# Minibinder mutations against a Corynebacterium esterase/lipase

Target, a Corynebacterium esterase/lipase: MFLHPEAQFYLDSLPALSPQEELTFGKDIPQPAAEQSHLAKDQLIAGVPVRIYSPRTLPENELLPALIYFHGGGWSGGNPAMIDGLVRSLVSDLDIIAISVDYRLAPEHPFPAAFEDSLAVCRTVLSGETDLALDPTRVAVAGDSAGGNLAAVMAQQLKSHSPTFAHQVLVYPVSNLTDTNSPSYQKFGEGYYLTAAAMQRYIDQYAGTHDLADPRLSPAFASDLSGLAPATFVLAECDVLAHEGRAYAQALLGAGNSVTLAEFMGQLHAFLNLGTLSTDARAARRFIRAQLEAALISEESYKA

Starting minibinder: MSDIKIRRLDDGLFEVILRNADEESIEKARKELDKAFEDGIIDESEYEFLRKVLDMIKRYLLGAGRLRLIARPKNSKNQ

Predicted structure:
């Protein structure tokens, strides 16, 4: 088993980068505003800061599907601005409103703060209680890493809401905070970007003394996994989270849910964020976009 | 090095393994899929699904290094 050459190049480059350079290395270069298919605006939904991406050219008198997105960063870092290019790529040239959630972060605001912020936004959107021209019957929830954890938790928490999510997109999600000794933790816990030690620190800061088997923290422990939104998984092979991502996908399948899983072999945790460096990151983003289009847009809508 | 392999799993699932997928390997996989359908190895619903998967690979996943896809036809859910 070996890393993809671009993943190996990324790892080899990290020791020479300053912390500042690491923030932008291999990540998207901002496009000029005129080339962007969506306009961004920051506002509040249910008192929670969000970045709204609306199609630059909107059909009149139409309600659009929506994507609610939760960023990664171990529940302790990240924000909508840092993943702006990623979110734009998922809805590029589609008539989909994207809502990138700026949820409260640990350790200043440990669990349940991020959970409550995520739930408030999702519930408000699904109830049609926003000022946006969106169709609450065509809402997807998505996230990467810790944001994938929040997306999975939201899909579970709101599965009985009417309407509920049309789709969930789980990008190398955290699903089981109780186990940092799984086979992928053992194999990739050091030297593959996201370390086992870093994951333990993120869990400690986020969950504190809470029961890690609580399904609001570890969606793998829900007692009833049936009736969940159709799920798309994007996994990285060389990732401490790979085992639990596969296990959660299997559990969803076993409970009768629709699951599509794409595992990028030889890729590292967070590879999706390397859109200018990584051919697999660009492919994964196109794949997610196609999954969202299929789930939220009829086969005829994007022609018009 | 380019290769696309399709394998049936349990419960109506399919595994598709991609290695540096290119247009030539996709066309080869399409011909193998056509033959499998003609030979009755897969039914019409499975054939249409896998044709769509290959189309999706051609449109969105060309140049991906190594990729493992697992999915099943949506209409197989009620057995």

All structures and outcomes here came from computed predictions of the interface, and no affinity was measured.

## Round 1: Y60H and L67V

Together, Y60H in the binder's second helix and L67V in its third strand were predicted to be strongly advantageous. Histidine kept the tyrosine's backbone hydrogen bond to target R286 and its packing against R286 and A290. Where leucine had touched target A262, E263 and F264, valine touched only F264, and binder I70 gained packing against target L261.

The smaller side chains may have let the binder settle better along the target strand, though neither mutation was tested alone. This variant became the incumbent.

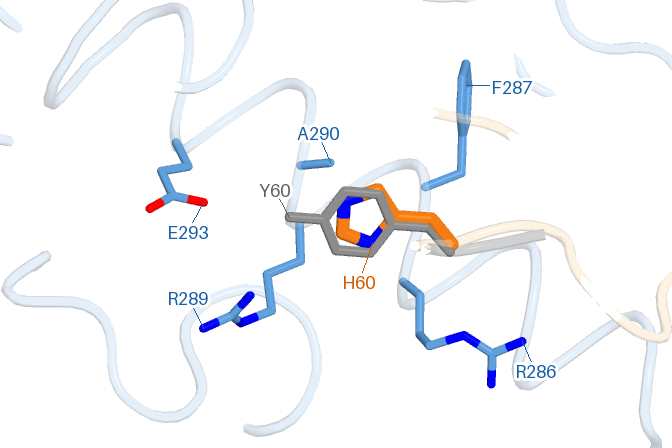
Y60H, with the old side chain gray, the new one orange, and target residues including R286, F287 and A290 blue. Only one of the repeated predictions is pictured each time, with dashes for its possible hydrogen bonds; the discussion ignores those that don't recur across predictions.

## Round 2: M56I and A64K

Pairing M56I in the second helix with A64K in the following loop was predicted to be severely damaging. Binder M56 had rested against target F287, while A64 had only grazed target F264, D280 and A283. The variant could not be placed reliably, so its contacts were unknown. A branched helix residue or a long, charged loop residue may have fitted poorly.

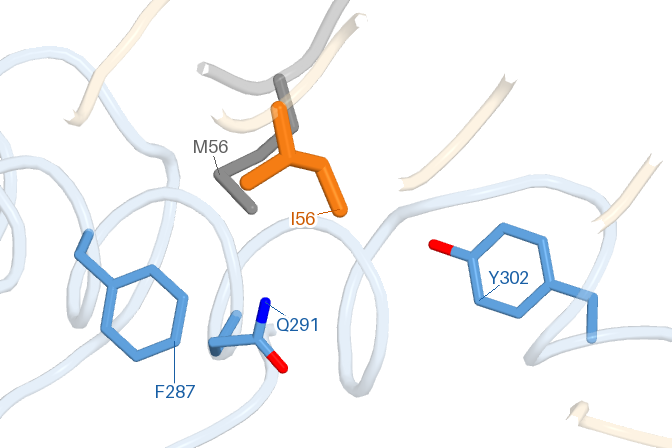
M56I beside target F287, Q291 and Y302.

## Round 3: K52R and A71R

K52R in the second helix and A71R in the third strand were predicted to be damaging. Binder K52 had no stable partner, and R52 only brushed target Y302. Binder R71 kept the alanine's packing against target T260 and added a hydrogen bond to it. These contacts did not explain the decline, and the incumbent stayed.

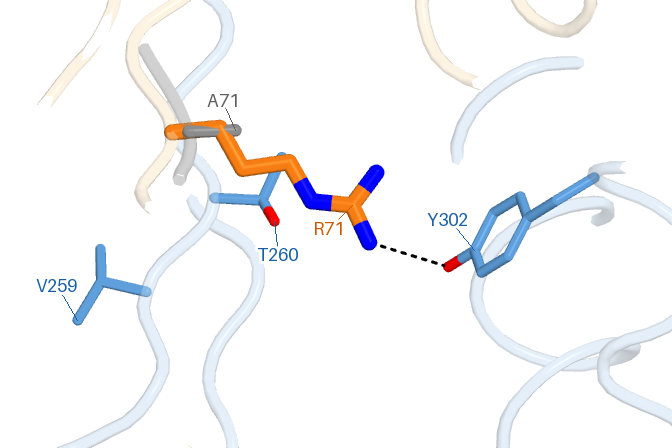
A71R with target V259, T260 and Y302.

## Round 4: G65A and L69V

The prediction for G65A in the loop and L69V in the third strand was strongly damaging. Alanine preserved the glycine's backbone hydrogen bond to target D280. Valine, however, scarcely reached target A262, where leucine had packed, and binder I70 lost its packing against target L261. Position 69 may need leucine's reach, although the loop may also have needed glycine's flexibility.

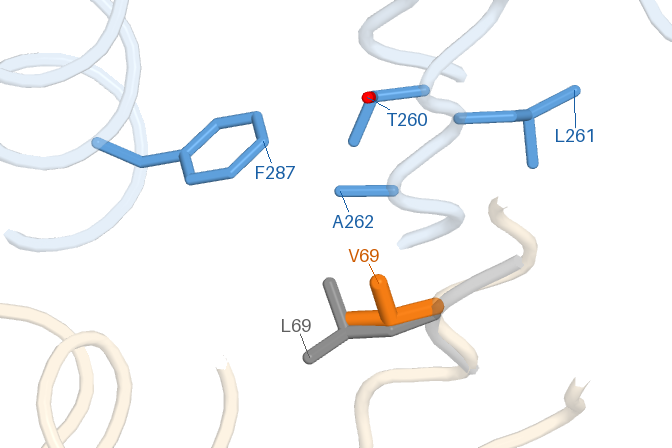
L69V near target T260, L261, A262 and F287.

## Round 5: F49W and R66M

F49W in the second helix, combined with R66M in the third strand, was predicted to be damaging. Neither residue at binder position 49 made lasting target contact. Methionine retained R66's backbone pairing and packing with target M265 but lost the hydrogen bond to the backbone of target F2, which its side chain cannot donate. Binder L61 gained packing against target F264, while binder I70 lost it against target L261. Either loss may have contributed.

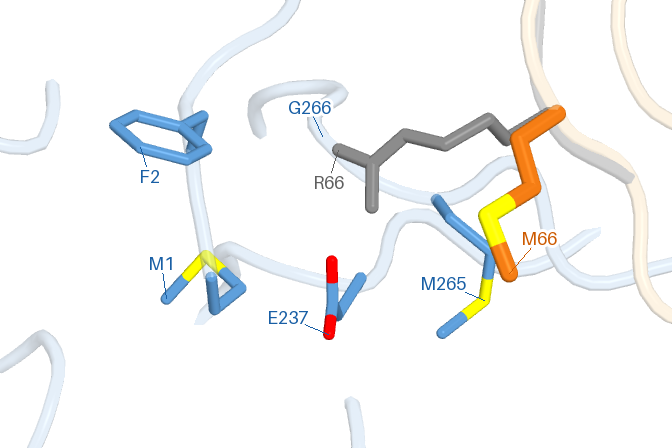
R66M among target F2, E237, M265 and G266.

## Round 6: I42V and K52R

The loop mutation I42V and the helix mutation K52R were predicted to be tolerated, with essentially no change, so the incumbent was retained. Neither position engaged the target consistently before or after. This made A71R the likelier cause of the decline in round 3.

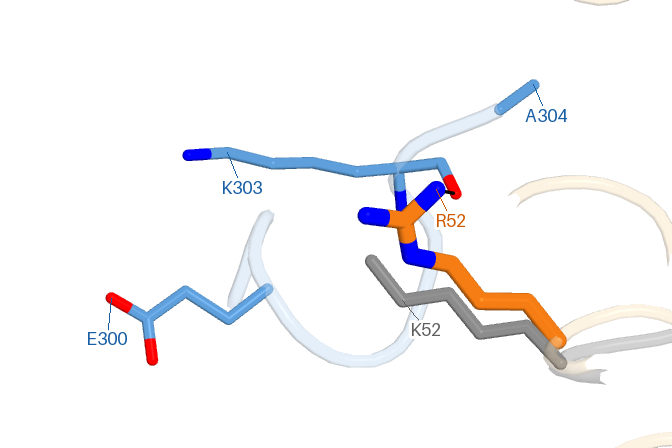
K52R with target E300, K303 and A304.

## Round 7: L61Q and R68P

L61Q in the loop and R68P in the third strand were predicted to be severely damaging, and no dependable binding arrangement emerged. Binder L61 had covered target A283 and F287, while R68 had formed a backbone hydrogen bond and a salt bridge with target E263. Proline lacks both a backbone NH and a charge, and glutamine brings polarity to a nonpolar patch, so either could have been responsible.

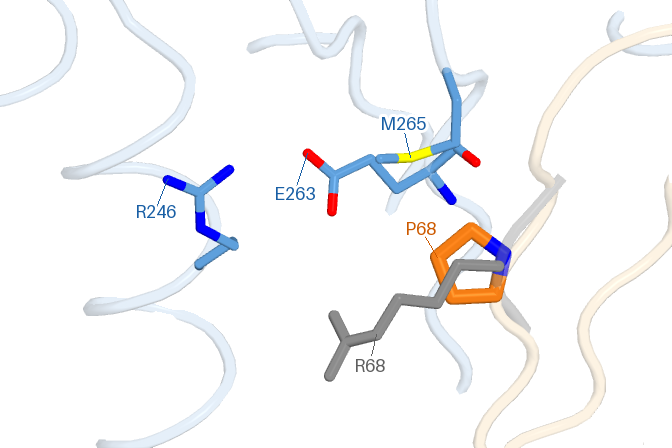
R68P, overlaid on the earlier design's pose, with target R246, E263 and M265.

## Round 8: A64L and V67I

A strongly damaging effect was predicted for A64L in the loop with V67I in the third strand. Binder A64 had lightly touched target F264, D280 and A283, and V67 had leaned on that same F264. The variant's position on the target was uncertain. Both mutations added nonpolar bulk near one spot, suggesting crowding.

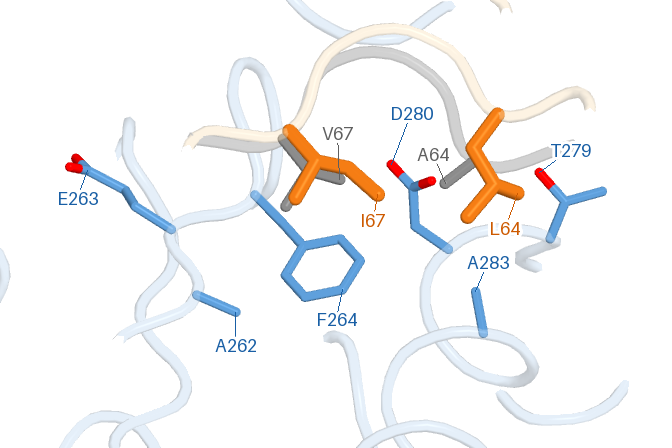
V67I and A64L near target A262, F264, D280 and A283.

## Round 9: L62F and A71W

Introducing L62F in the loop and A71W in the third strand was predicted to be highly damaging. Binder position 62 kept its backbone hydrogen bond to target R286, position 71 still lay against target T260, and binder L61 gained contact with target F264. The contacts left the result unexplained, though both large replacements for A71 had now appeared in poorer designs.

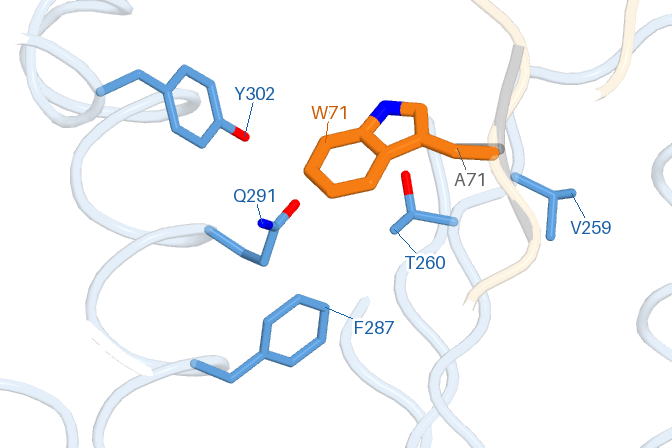
A71W with target V259, T260, F287 and Y302.

## Round 10: M56G and R66Y

M56G in the second helix and R66Y in the third strand were predicted to be damaging. Glycine gave up the methionine's packing against target F287 and may also have loosened the helix. Tyrosine, like methionine in round 5, maintained the contacts with target M265 but lost the hydrogen bond to target F2.

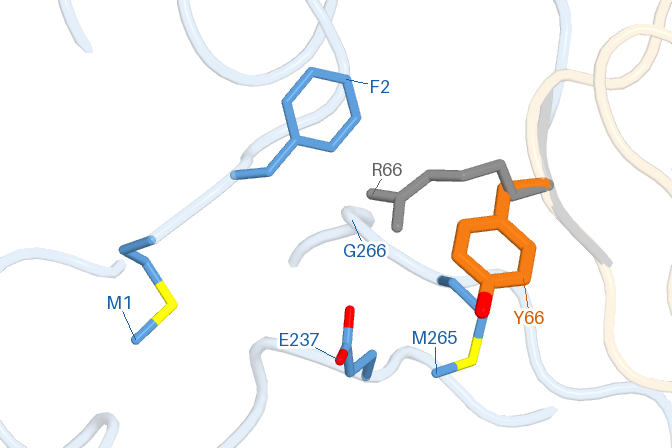
R66Y beside target F2, E237 and M265.

## Round 11: V67R and R68V

The neighboring strand mutations V67R and R68V were predicted to be severely damaging, leaving no trustworthy model of the complex. Adjacent strand side chains point to opposite faces. The swap therefore probably directed a charge toward target F264, where binder V67 had packed, while removing binder R68's salt bridge to target E263.

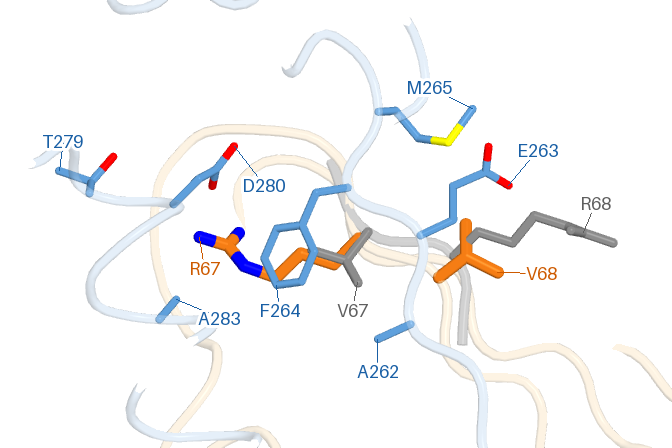
R68V and V67R, overlaid on the earlier design's pose, with target E263, F264 and D280.

## Round 12: H60Q and G65K

For H60Q in the second helix and G65K in the loop, the predicted effect was damaging. Glutamine touched target F287 and A290 but lost the histidine's backbone hydrogen bond and packing with target R286. Lysine kept the backbone bond to target D280 and reached target H4 and P5.

Binder L61 shifted from target A283 to F264, and binder R66 gained a salt bridge to target E237. These gains apparently did not offset losing the R286 contacts or the flexible glycine.

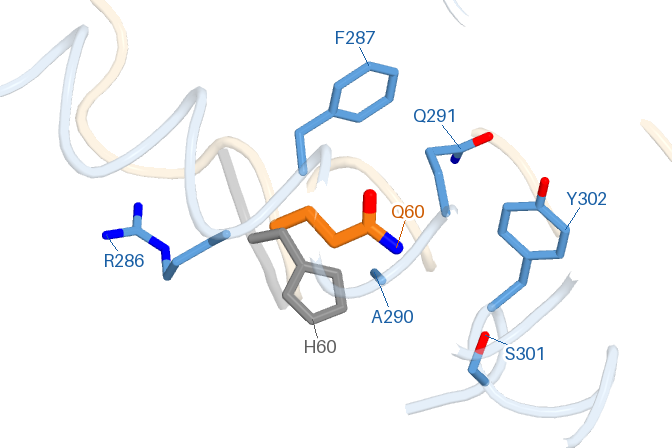
H60Q among target R286, F287, A290 and S301.

## Round 13: R59Y and L69N

R59Y in the second helix with L69N in the third strand was predicted to be strongly damaging. Binder R59 had no regular target partner, whereas L69 had packed against target A262. The variant had no reliable placement. As in round 4, shortening the side chain at 69 was a plausible cause, here compounded by polarity, but R59Y could not be excluded.

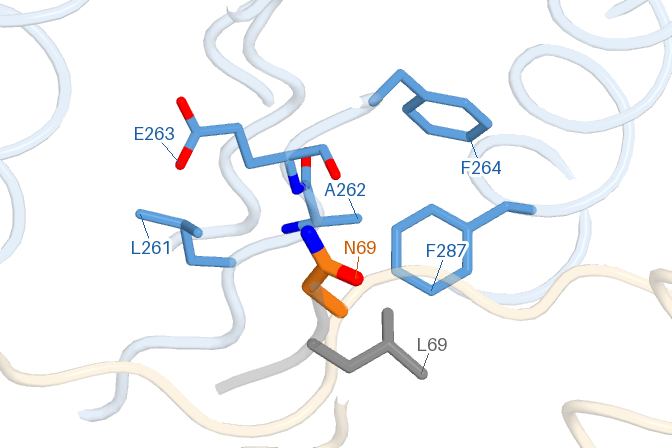
L69N, overlaid on the earlier design's pose, near target L261, A262 and F287.

## Round 14: F49L and K52R

Two mutations in the second helix, F49L and K52R, were predicted to be damaging. Position 49 remained without stable target contact, while arginine at 52 gained packing against target Y302. Since K52R had been tolerated in round 6, F49L was the likelier cause, perhaps through the binder's own fold.

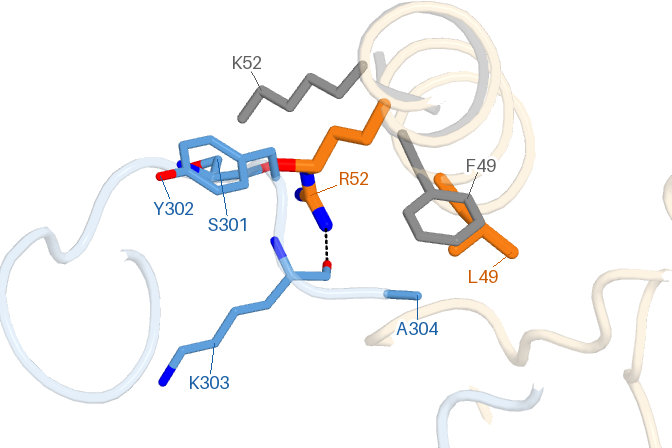
K52R and F49L with target S301, Y302, K303 and A304.

## Round 15: D55N and L61M

D55N in the second helix and L61M in the loop were predicted to be advantageous. Binder D55 had made no lasting contact, but asparagine hydrogen-bonded to the backbone of target Y302 and packed against Y302, K303 and A304. Methionine kept the leucine's contact with target F287 and exchanged A283 for F264.

Binder K52 gained a salt bridge to target E299 and packing against Y302, and binder R59 met target S301, although binder L62 lost its backbone bond to target R286. Unlike aspartate, asparagine has a side chain that donates hydrogen bonds, which may have helped engage the target's C-terminal end. The two effects were not separated, and both mutations entered the new incumbent.

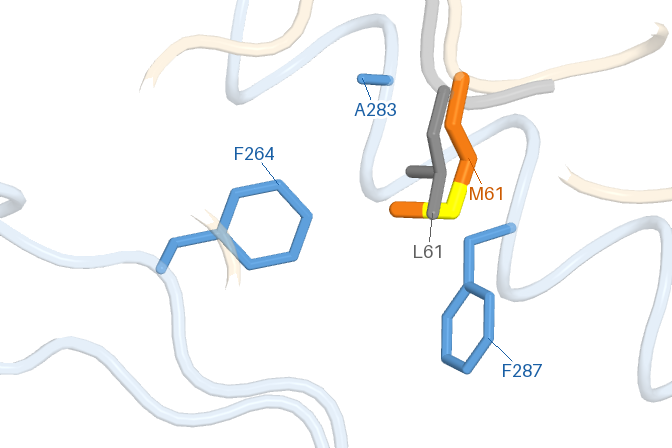
L61M beside target F264, A283 and F287.

## Round 16: K52F and I70L

Against that incumbent, K52F in the second helix and I70L in the third strand were predicted to be severely damaging. Phenylalanine touched target E299 and Y302 but could not form the lysine's salt bridge. Leucine preserved the isoleucine's backbone pairing and packing with target L261.

Binder N55 lost contact with target K303, and binder R59 lost both its packing against target S301 and its hydrogen bond to the K303 backbone. This suggested that the charge at 52 helped hold that segment, though I70L may also have mattered.

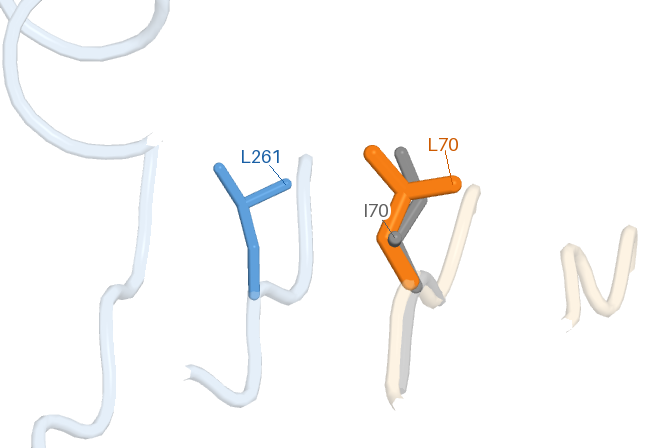
I70L next to target L261.

## The resulting design

The best design came from round 15 and carried Y60H, L67V, D55N and L61M, a combination predicted to be strongly advantageous over the start.

Final sequence: MSDIKIRRLDDGLFEVILRNADEESIEKARKELDKAFEDGIIDESEYEFLRKVLNMIKRHMLGAGRVRLIARPKNSKNQ

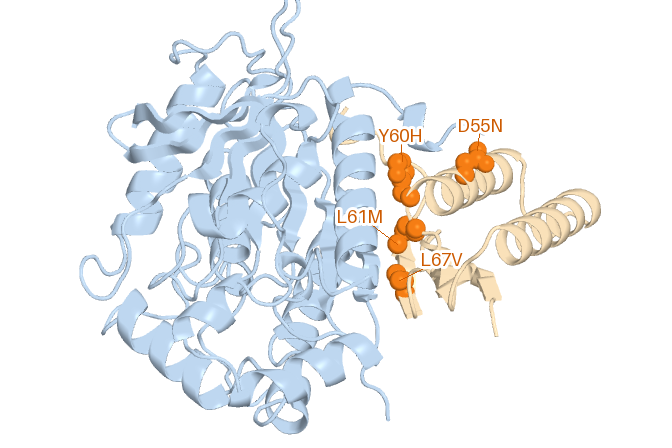
The final complex, with the target pale blue, the binder pale orange and side chains that differ from the start as orange spheres.

## What this target wants from a binder

The predictions favored a binder strand whose positions 66, 68 and 70 paired with the backbone of target M265, E263 and L261. Along it, they preferred arginine at 66, compact valine at 67 against target F264, arginine at 68 opposite target E263, and leucine at 69 against target A262.

In the binder's helix and loop, they favored methionines at 56 and 61 around target F287, and histidine at 60 beside target R286 and A290. A positive charge at 52, a neutral amide at 55 and arginine at 59 engaged the target's end, from E299 to A304.

The changes to avoid, inferred only from paired mutations, were added bulk at binder positions 64, 65, 67 and 71, shorter or polar residues at the nonpolar positions 56, 61 and 69, proline in the paired strand, loss of charge at 52, 66 or 68, and replacement of F49.